The target is the molybdopterin dehydrogenase FAD binding domain-containing protein of Garciella nitratireducens, possibly just one domain of it.

Target sequence: MFTIKRILQPNSINEDYNTLMYKKGNVILGGCAFLRLSSKNIDAAIDLSKLELEKIKDQVDYIEVGAYVTFGDLETHPLLIRNFNGIISKAVENIIEIQFRNIVTVGASVFSKYSFLDFLTALLSLNTEIELYKAGRTSLKKFLERSYEKDILSKIYKEK

Starting minibinder sequence: PPNRRLLGRFRLRFTDDVTAQVEYYEDDGDISVEIDFYFPDGSEEDYRDELYYLVEIATLEVIREVNQ

The two are predicted to dock like this:
């Protein structure tokens, strides 16, 4: 049995990070997955939904994917189908069932480093970068090579 | 649990044989959650790495239920 003592939805990433660091038992939803070996007794589960991280934005030199974008959004989004030969939408279309693809977020999948192999492989092939609150912007490859540290993944960047 | 109020419960089915029972409560102004997983005999270890990911899915569904 897993227990969560409280769900928190702070209004700023600064508050989210401070809350995350306040107790070892605090975890981020969506942008920073649960620790693989963490306790079944969770203190605060921190929801980032108030930070507007659910958008895919077309920028001049890159596509920005917010951490709360779902696999369902990735599968069907015109920008991702039209760009990169649809490699991202193909990588997620057969991951679990569709009702769960509409809940599972990009951020949780990437930060946990416990993502589906096809999805992570697709991101690595596209020269992907990520945005971390404390550590800043880094390549996905370097992030996957690091030891785990608590942080908040807010965005993924894909060069066009 | 002495002073918590049950707000709701639901079940998630991840496969035909793997489910989660989710209960959520109002507890002193906070939303608390309990999640129980059910696996076929001897199969829990097959989902050990996914289990924390499934906890996140269940928790996000509680948030959706509360915000309705």
């Amino acid at each position: 049995m897993f227990t969560i003592k409280r769900i928190l939805q702070p209004n700023s990433i600064n508050e989210d990070y401070n809350t995350l660091m306040y107790k070892k038992g605090n975890v981020i939803l969506g942008g920073c997955a649960f620790l693989r070996l963490s306790s079944k007794n969770i203190d605060a589960a921190i929801d980032l939904s108030k930070l507007e991280l659910e958008k895919i934005k077309d920028q001049v030199d890159y596509i920005e994917v917010g951490a709360y974008v779902t696999f369902g959004d990735l599968e069907t989004h015109p920008l991702l189908i039209r760009n990169f030969n649809g490699i991202i939408s193909k990588a997620v279309e057969n991951i679990i069932e569709i009702q769960f693809r509409n809940i599972v977020t990009v951020g949780a999948s990437v930060f946990s480093k416990y993502s589906f192999l096809d999805f992570l492989t697709a991101l690595l092939s596209l020269n992907t970068e990520i945005e971390l609150y404390k550590a800043g912007r880094t390549s996905l490859k370097k992030f996957l090579e690091r030891s785990y540290e608590k942080d908040i993944l807010s965005k993924i960047y894909k060069e066009k | 649990p002495p002073n918590r109020r049950l707000l709701g419960r639901f079940r998630l089915r991840f496969t035909d044989d793997v489910t989660a029972q989710v209960e959520y409560y109002e507890d002193d102004g906070d939303i608390s959650v309990e999640i129980d997983f059910y696996f076929p005999d001897g199969s829990e270890e097959d989902y050990r790495d996914e289990l924390y990911y499934l906890v996140e899915i269940a928790t996000l569904e509680v948030i959706r239920e509360v915000n309705q």

All structures and binding effects here are computed rather than measured, so they may be mistaken.

The first variant is F14M+E34S+E61R. On the binder, F14 grazes target F100, E34 rests against target M1, and E61 has no consistent partner. The combination is predicted to be harmless. M14 still grazes F100, S34 brushes target M1, F2 and T3, and R61 finds no partner, although binder V33 loses target I7. These side chains probably contribute little. The starting design remains the running best.

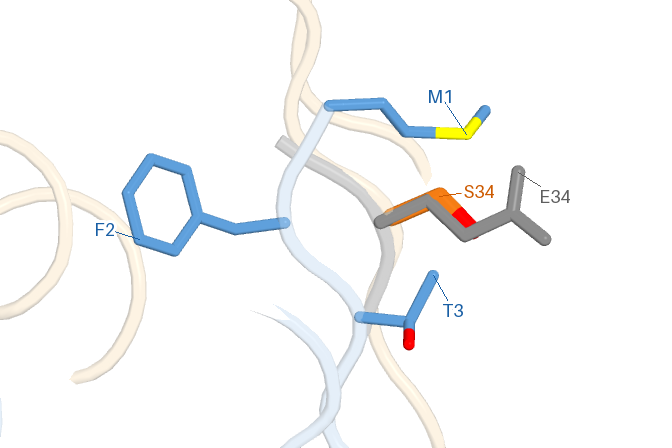
E34S beside target M1, F2 and T3, with the old side chain gray, the new one orange and target residues blue. The close-ups each come from a single predicted structure, whose polar contacts are dashed; the description keeps to bonds found in a majority of the models.

R48T+L51E+E56N alters the binder's helix, where R48 has no regular contact, L51 touches target F2, and E56 lies against target L29 and G30, hydrogen bonding to the G30 backbone. The variant is predicted to diminish binding sharply. It cannot be placed reliably on the target. A charge beside F2 and a shorter reach at position 56 are both plausible causes.

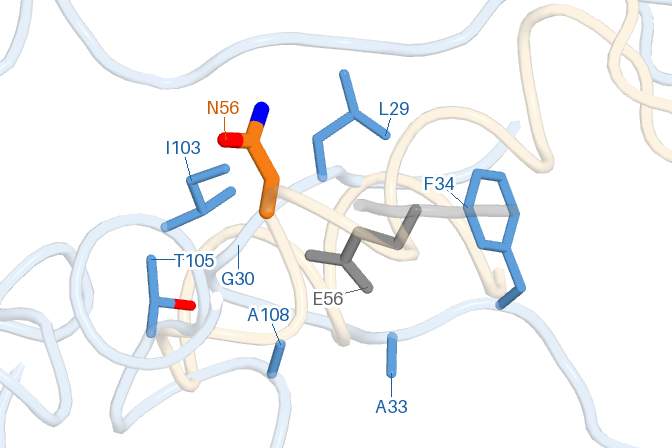
E56N, overlaid on the earlier pose, near target L29, G30 and F34.

In E44Y+Y53F+E61D, the main contact residue replaced is Y53, which meets target V104, A108 and F116 and hydrogen bonds to S109. E44 skims target K40, and E61 is free. This is a poorer predicted binder. F53 touches more of the target and D61 reaches target I103, but the pose shifts, and binder I31 pairs its backbone with target I4 instead of I7. The lost hydroxyl or the altered strand pairing may be responsible.

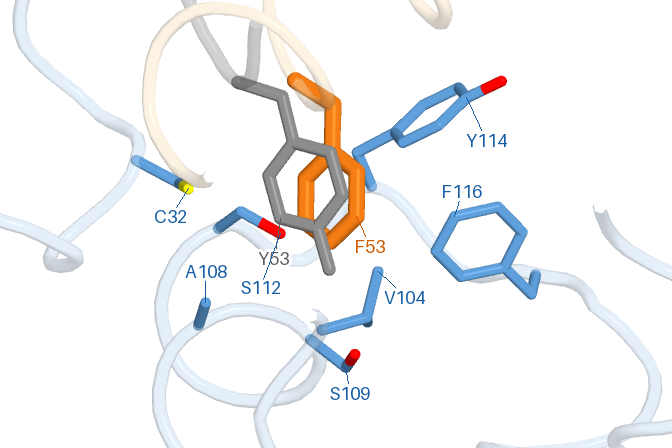
Y53F among target V104, A108, S109, Y114 and F116.

D49W replaces a helix residue that only brushes target Y114. The mutation is predicted to be tolerated, with no gain. W49 merely grazes target L35, so its ring apparently finds no pocket.

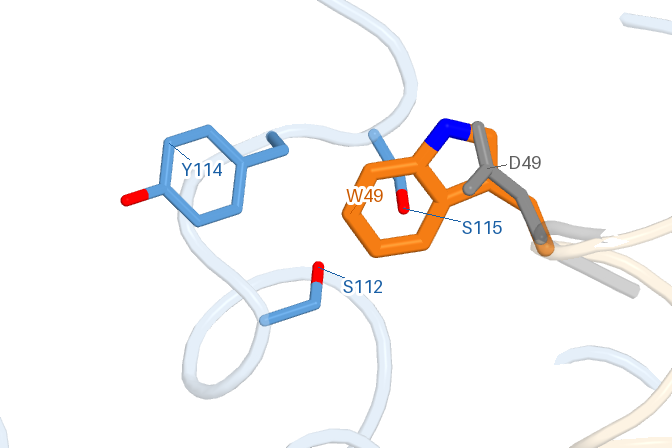
D49W near target S112, Y114 and S115, with the old binder overlaid on the new pose.

V55L enlarges a helix side chain that sits against target F2. Predicted binding is about the same. L55 keeps that contact, suggesting that either aliphatic residue suits the ring.

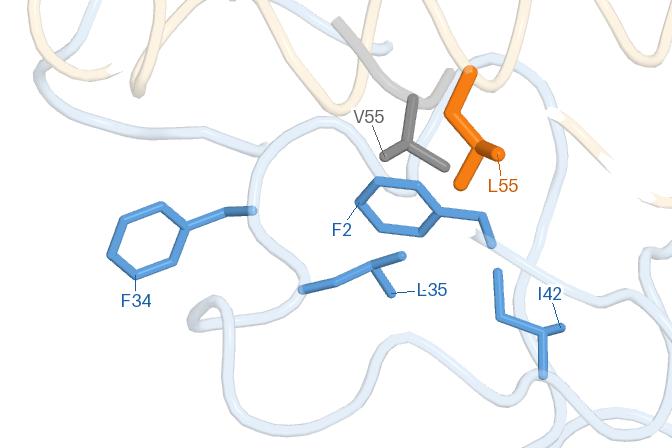
V55L with target F2, F34, L35 and I42.

E56F+I57T+L60F changes the binder residues that contact target L29 and G30 (E56), F100 and I103 (I57), and L29 (L60). The result is expected to be a much weaker binder. No dependable pose emerges. F56 cannot make the side-chain hydrogen bond and T57 offers less nonpolar surface, but the effects cannot be separated.

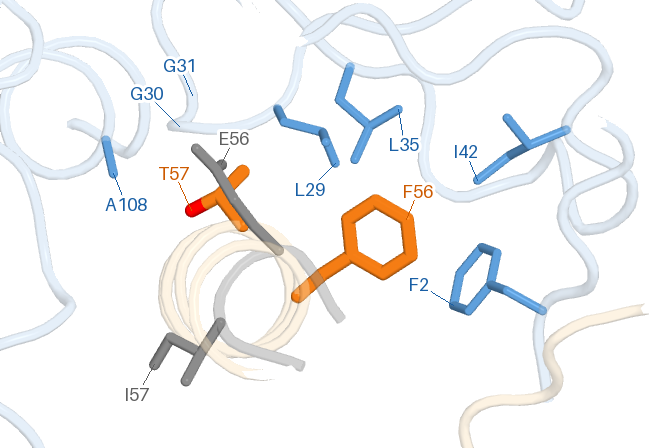
E56F and I57T with target F2, L29, G30 and L35.

T59W places a large ring where threonine fits against target I4, I7 and L29. It is predicted to be highly damaging. W59 keeps those partners and adds target A45, yet binder E56 and L60 both lose L29, and binder I63 loses target D47. The ring likely props the helix away from the surface.

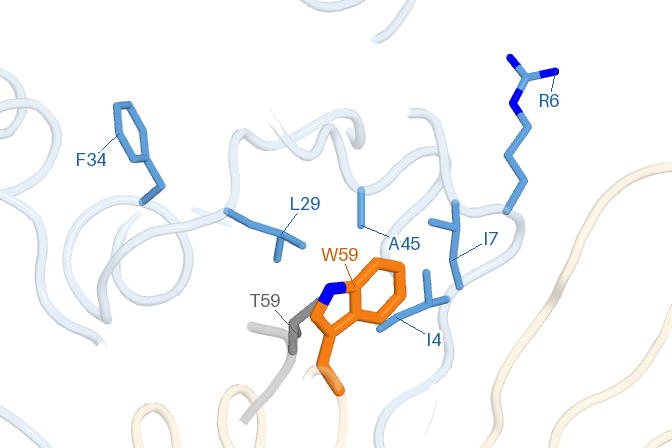
T59W among target I4, I7, L29 and A45.

L60W enlarges the neighboring residue, whose only partner is target L29. This mutation is predicted to boost binding. W60 spans target L29, D47, Y68 and I103, and binder Y52 gains target Y114, although binder V33 loses target I7. The indole seems to fill a broad site that leucine only partly covers. This variant becomes the running best.

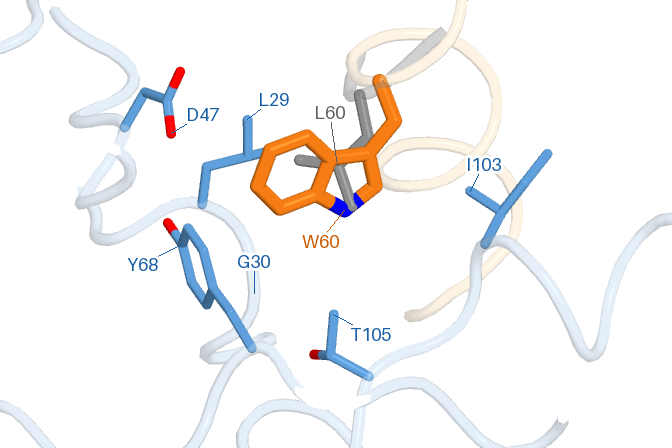
L60W with target L29, D47, Y68 and I103.

E34W+W60A+I63Y removes that indole and replaces E34, on target M1, and I63, on target I7 and D47. It is a far poorer predicted binder. The pose shifts and A60 makes no lasting contact. W34 adds target T3, and Y63 hydrogen bonds to the backbone of target L8 and Q9, but these gains probably cannot offset the vacated site at position 60.

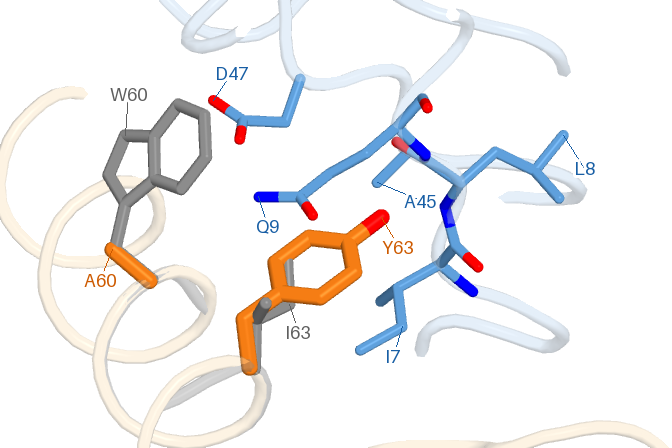
I63Y and W60A near target I7, L8, Q9 and D47, with the old binder overlaid on the new pose.

Y52P removes a helix ring that contacts target L35 and Y114. The change is predicted to be harmless. P52 retains only L35, so the Y114 contact appears dispensable. The running best keeps Y52.

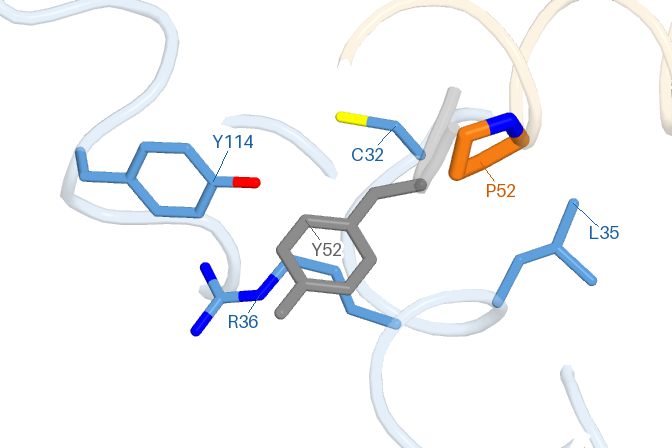
Y52P near target L35, R36 and Y114.

S32D adds a negative charge to the binder's edge strand, where serine touches target K5. It is predicted to be harmful. D32 still touches K5, but binder I31 loses its backbone hydrogen bond to target I7. Aspartate is a poor strand former, which may outweigh any attraction to the lysine.

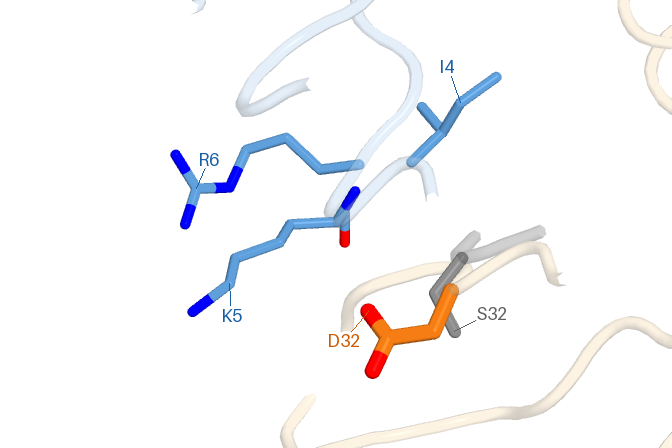
S32D beside target I4, K5 and R6.

In T15N+V33I+Y52P, T15 has no steady partner, V33 touches target I4 and pairs with its backbone, and Y52 contacts target L35 and Y114. The set is predicted to be advantageous. I33 keeps I4 and regains target I7, P52 meets target F34 and L35, and N15 grazes target E97. Because Y52P alone made little difference, fuller packing by I33 is a plausible explanation, though it is not isolated. All three mutations join W60 in the running best.

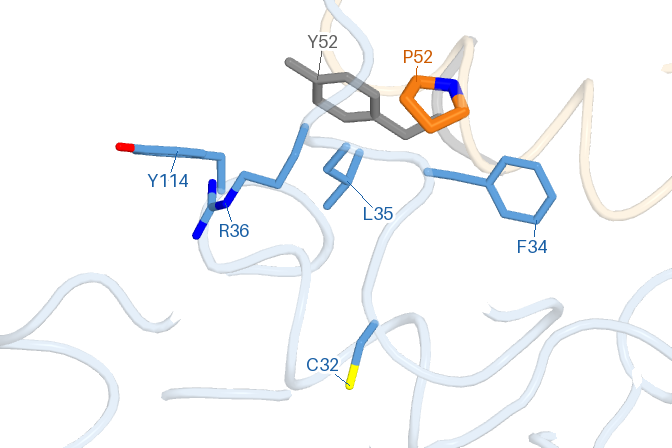
Y52P with target F34, L35, R36 and Y114.

I31T+P52V+E56L replaces I31, which touches and pairs with target I7; P52, on target F34 and L35; and E56, now against target L29, G30 and F34. It is expected to be a weaker binder. T31 preserves the pairing and V52 trades F34 for target L37. L56 loses F34 and the G30 hydrogen bond, and binder W60 loses target D47. The missing bond may be part of the cost.

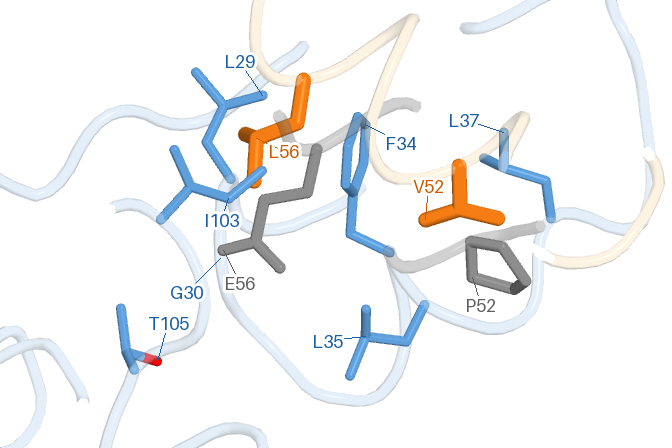
E56L and P52V near target L29, G30, F34, L35 and L37.

F14M, now on its own, changes a strand residue that lightly touches target E97 and F100. It is predicted to be tolerated without benefit and is not kept. M14 only skims target Q99, consistent with a peripheral position.

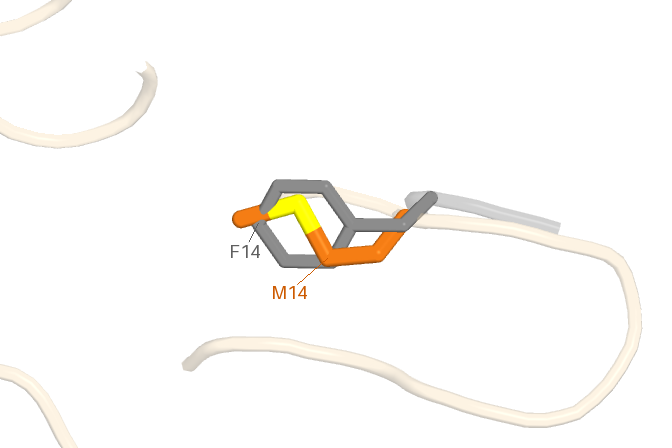
F14M, with the old binder overlaid on the new pose and no target residue near enough to draw.

D49R+E50N+E56Y alters D49, which brushes target L35 and Y114; E50, which has no regular partner; and E56, the partner of the target G30 backbone. The variant is predicted to diminish binding. R49 contacts target Y114, N50 reaches target I95, and Y56 hydrogen bonds to the target I103 backbone instead of G30. Binder W60 loses target L29 and Y68, so the tyrosine may be displacing the indole.

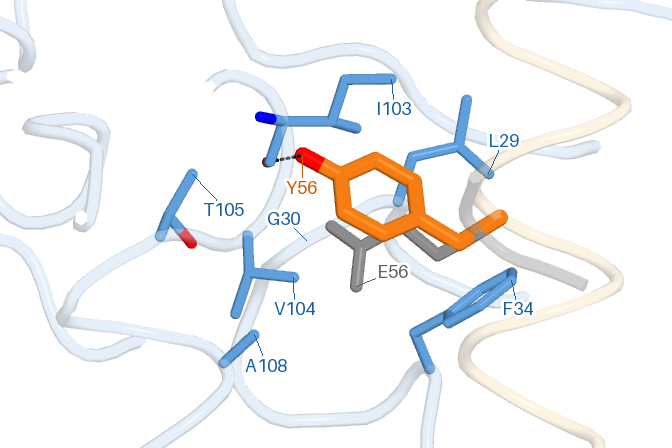
E56Y among target L29, G30, F34 and I103.

F14I+D49L+E56D combines mutations at two lightly touching positions with a shorter acid in place of E56, which hydrogen bonds to target G30. It is predicted to be very harmful. No reliable pose is found. Positions 14 and 49 accepted other mutations, so the likeliest cause is that aspartate keeps the charge but lacks the reach.

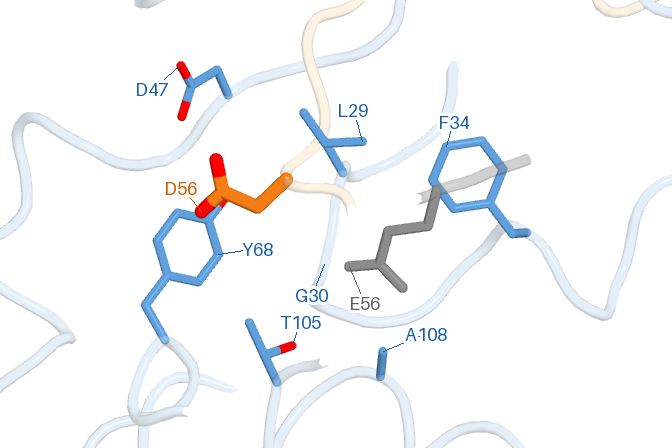
E56D, overlaid on the earlier pose, near target L29, G30 and F34.

N15W+E44S+W60N replaces two residues that graze target E97 and K40, respectively, along with the indole spanning target L29, D47, Y68 and I103. This is a poorer predicted binder. W15 gains target Q99 and F100, but N60 hardly reaches L29. Binder E56 and I57 also lose contact with target G30 and F100, respectively. As with alanine, a small residue at position 60 probably leaves the site underfilled.

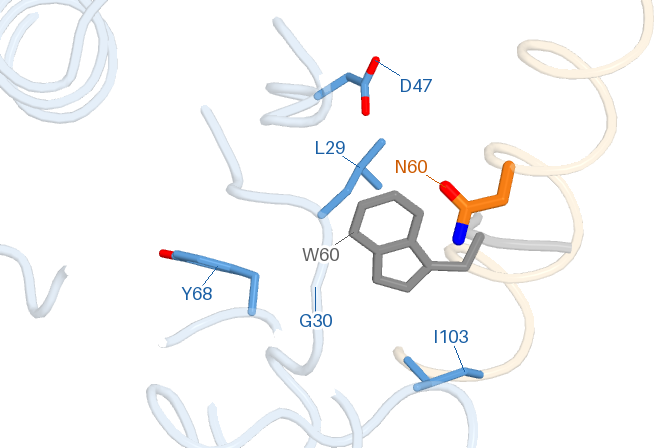
W60N with target L29, D47, Y68 and I103.

I33Y+E34F+E56F puts aromatic rings in place of I33, on target I4 and I7; E34, on target M1; and E56, on target L29, G30 and F34. It is expected to be a far weaker binder. The complex has no trustworthy pose. Crowding at position 33 and loss of the G30 hydrogen bond could each contribute.

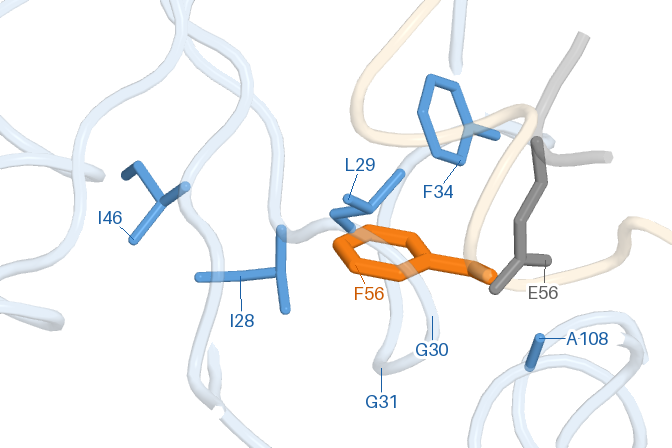
E56F, overlaid on the earlier pose, near target L29, G30 and F34.

The best design overall is T15N+V33I+Y52P+L60W, a better predicted binder than the starting design, with a confidently modelled interface.

Final sequence: PPNRRLLGRFRLRFNDDVTAQVEYYEDDGDISIEIDFYFPDGSEEDYRDELPYLVEIATWEVIREVNQ

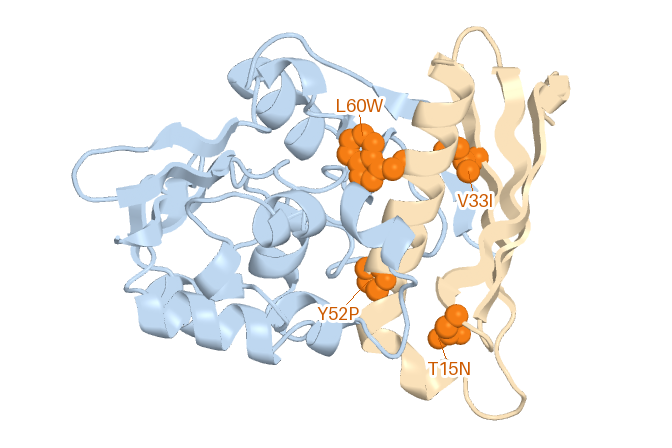
The final complex, with the target pale blue, the binder pale orange and side chains that differ from the start as orange spheres.

The predictions favor a binder that combines an edge strand with a closely fitted helix. On the strand, binder positions 31, 33 and 35 pair with the backbone of target I7, I4 and F2, and binder D30 forms a salt bridge with target R6. Isoleucine at 33 appears to suit target I4 and I7, while aspartate at 32 is best avoided.

On the helix, the clearest preference is tryptophan at 60, covering target L29, D47, Y68 and I103, whereas neighboring position 59 favors compact threonine over tryptophan. Glutamate at 56 is worth keeping for its hydrogen bond to target G30: every variant replacing it is a poorer predicted binder, though each also carries other mutations. The best design also retains nonpolar side chains at 51 and 55 against target F2, isoleucine at 57 against target F100 and I103, and tyrosine at 53 against target V104 and F116. Binder positions 14, 49 and 52 are more forgiving. Extra contacts are not favored when they disturb the strand pairing or the packing around target L29.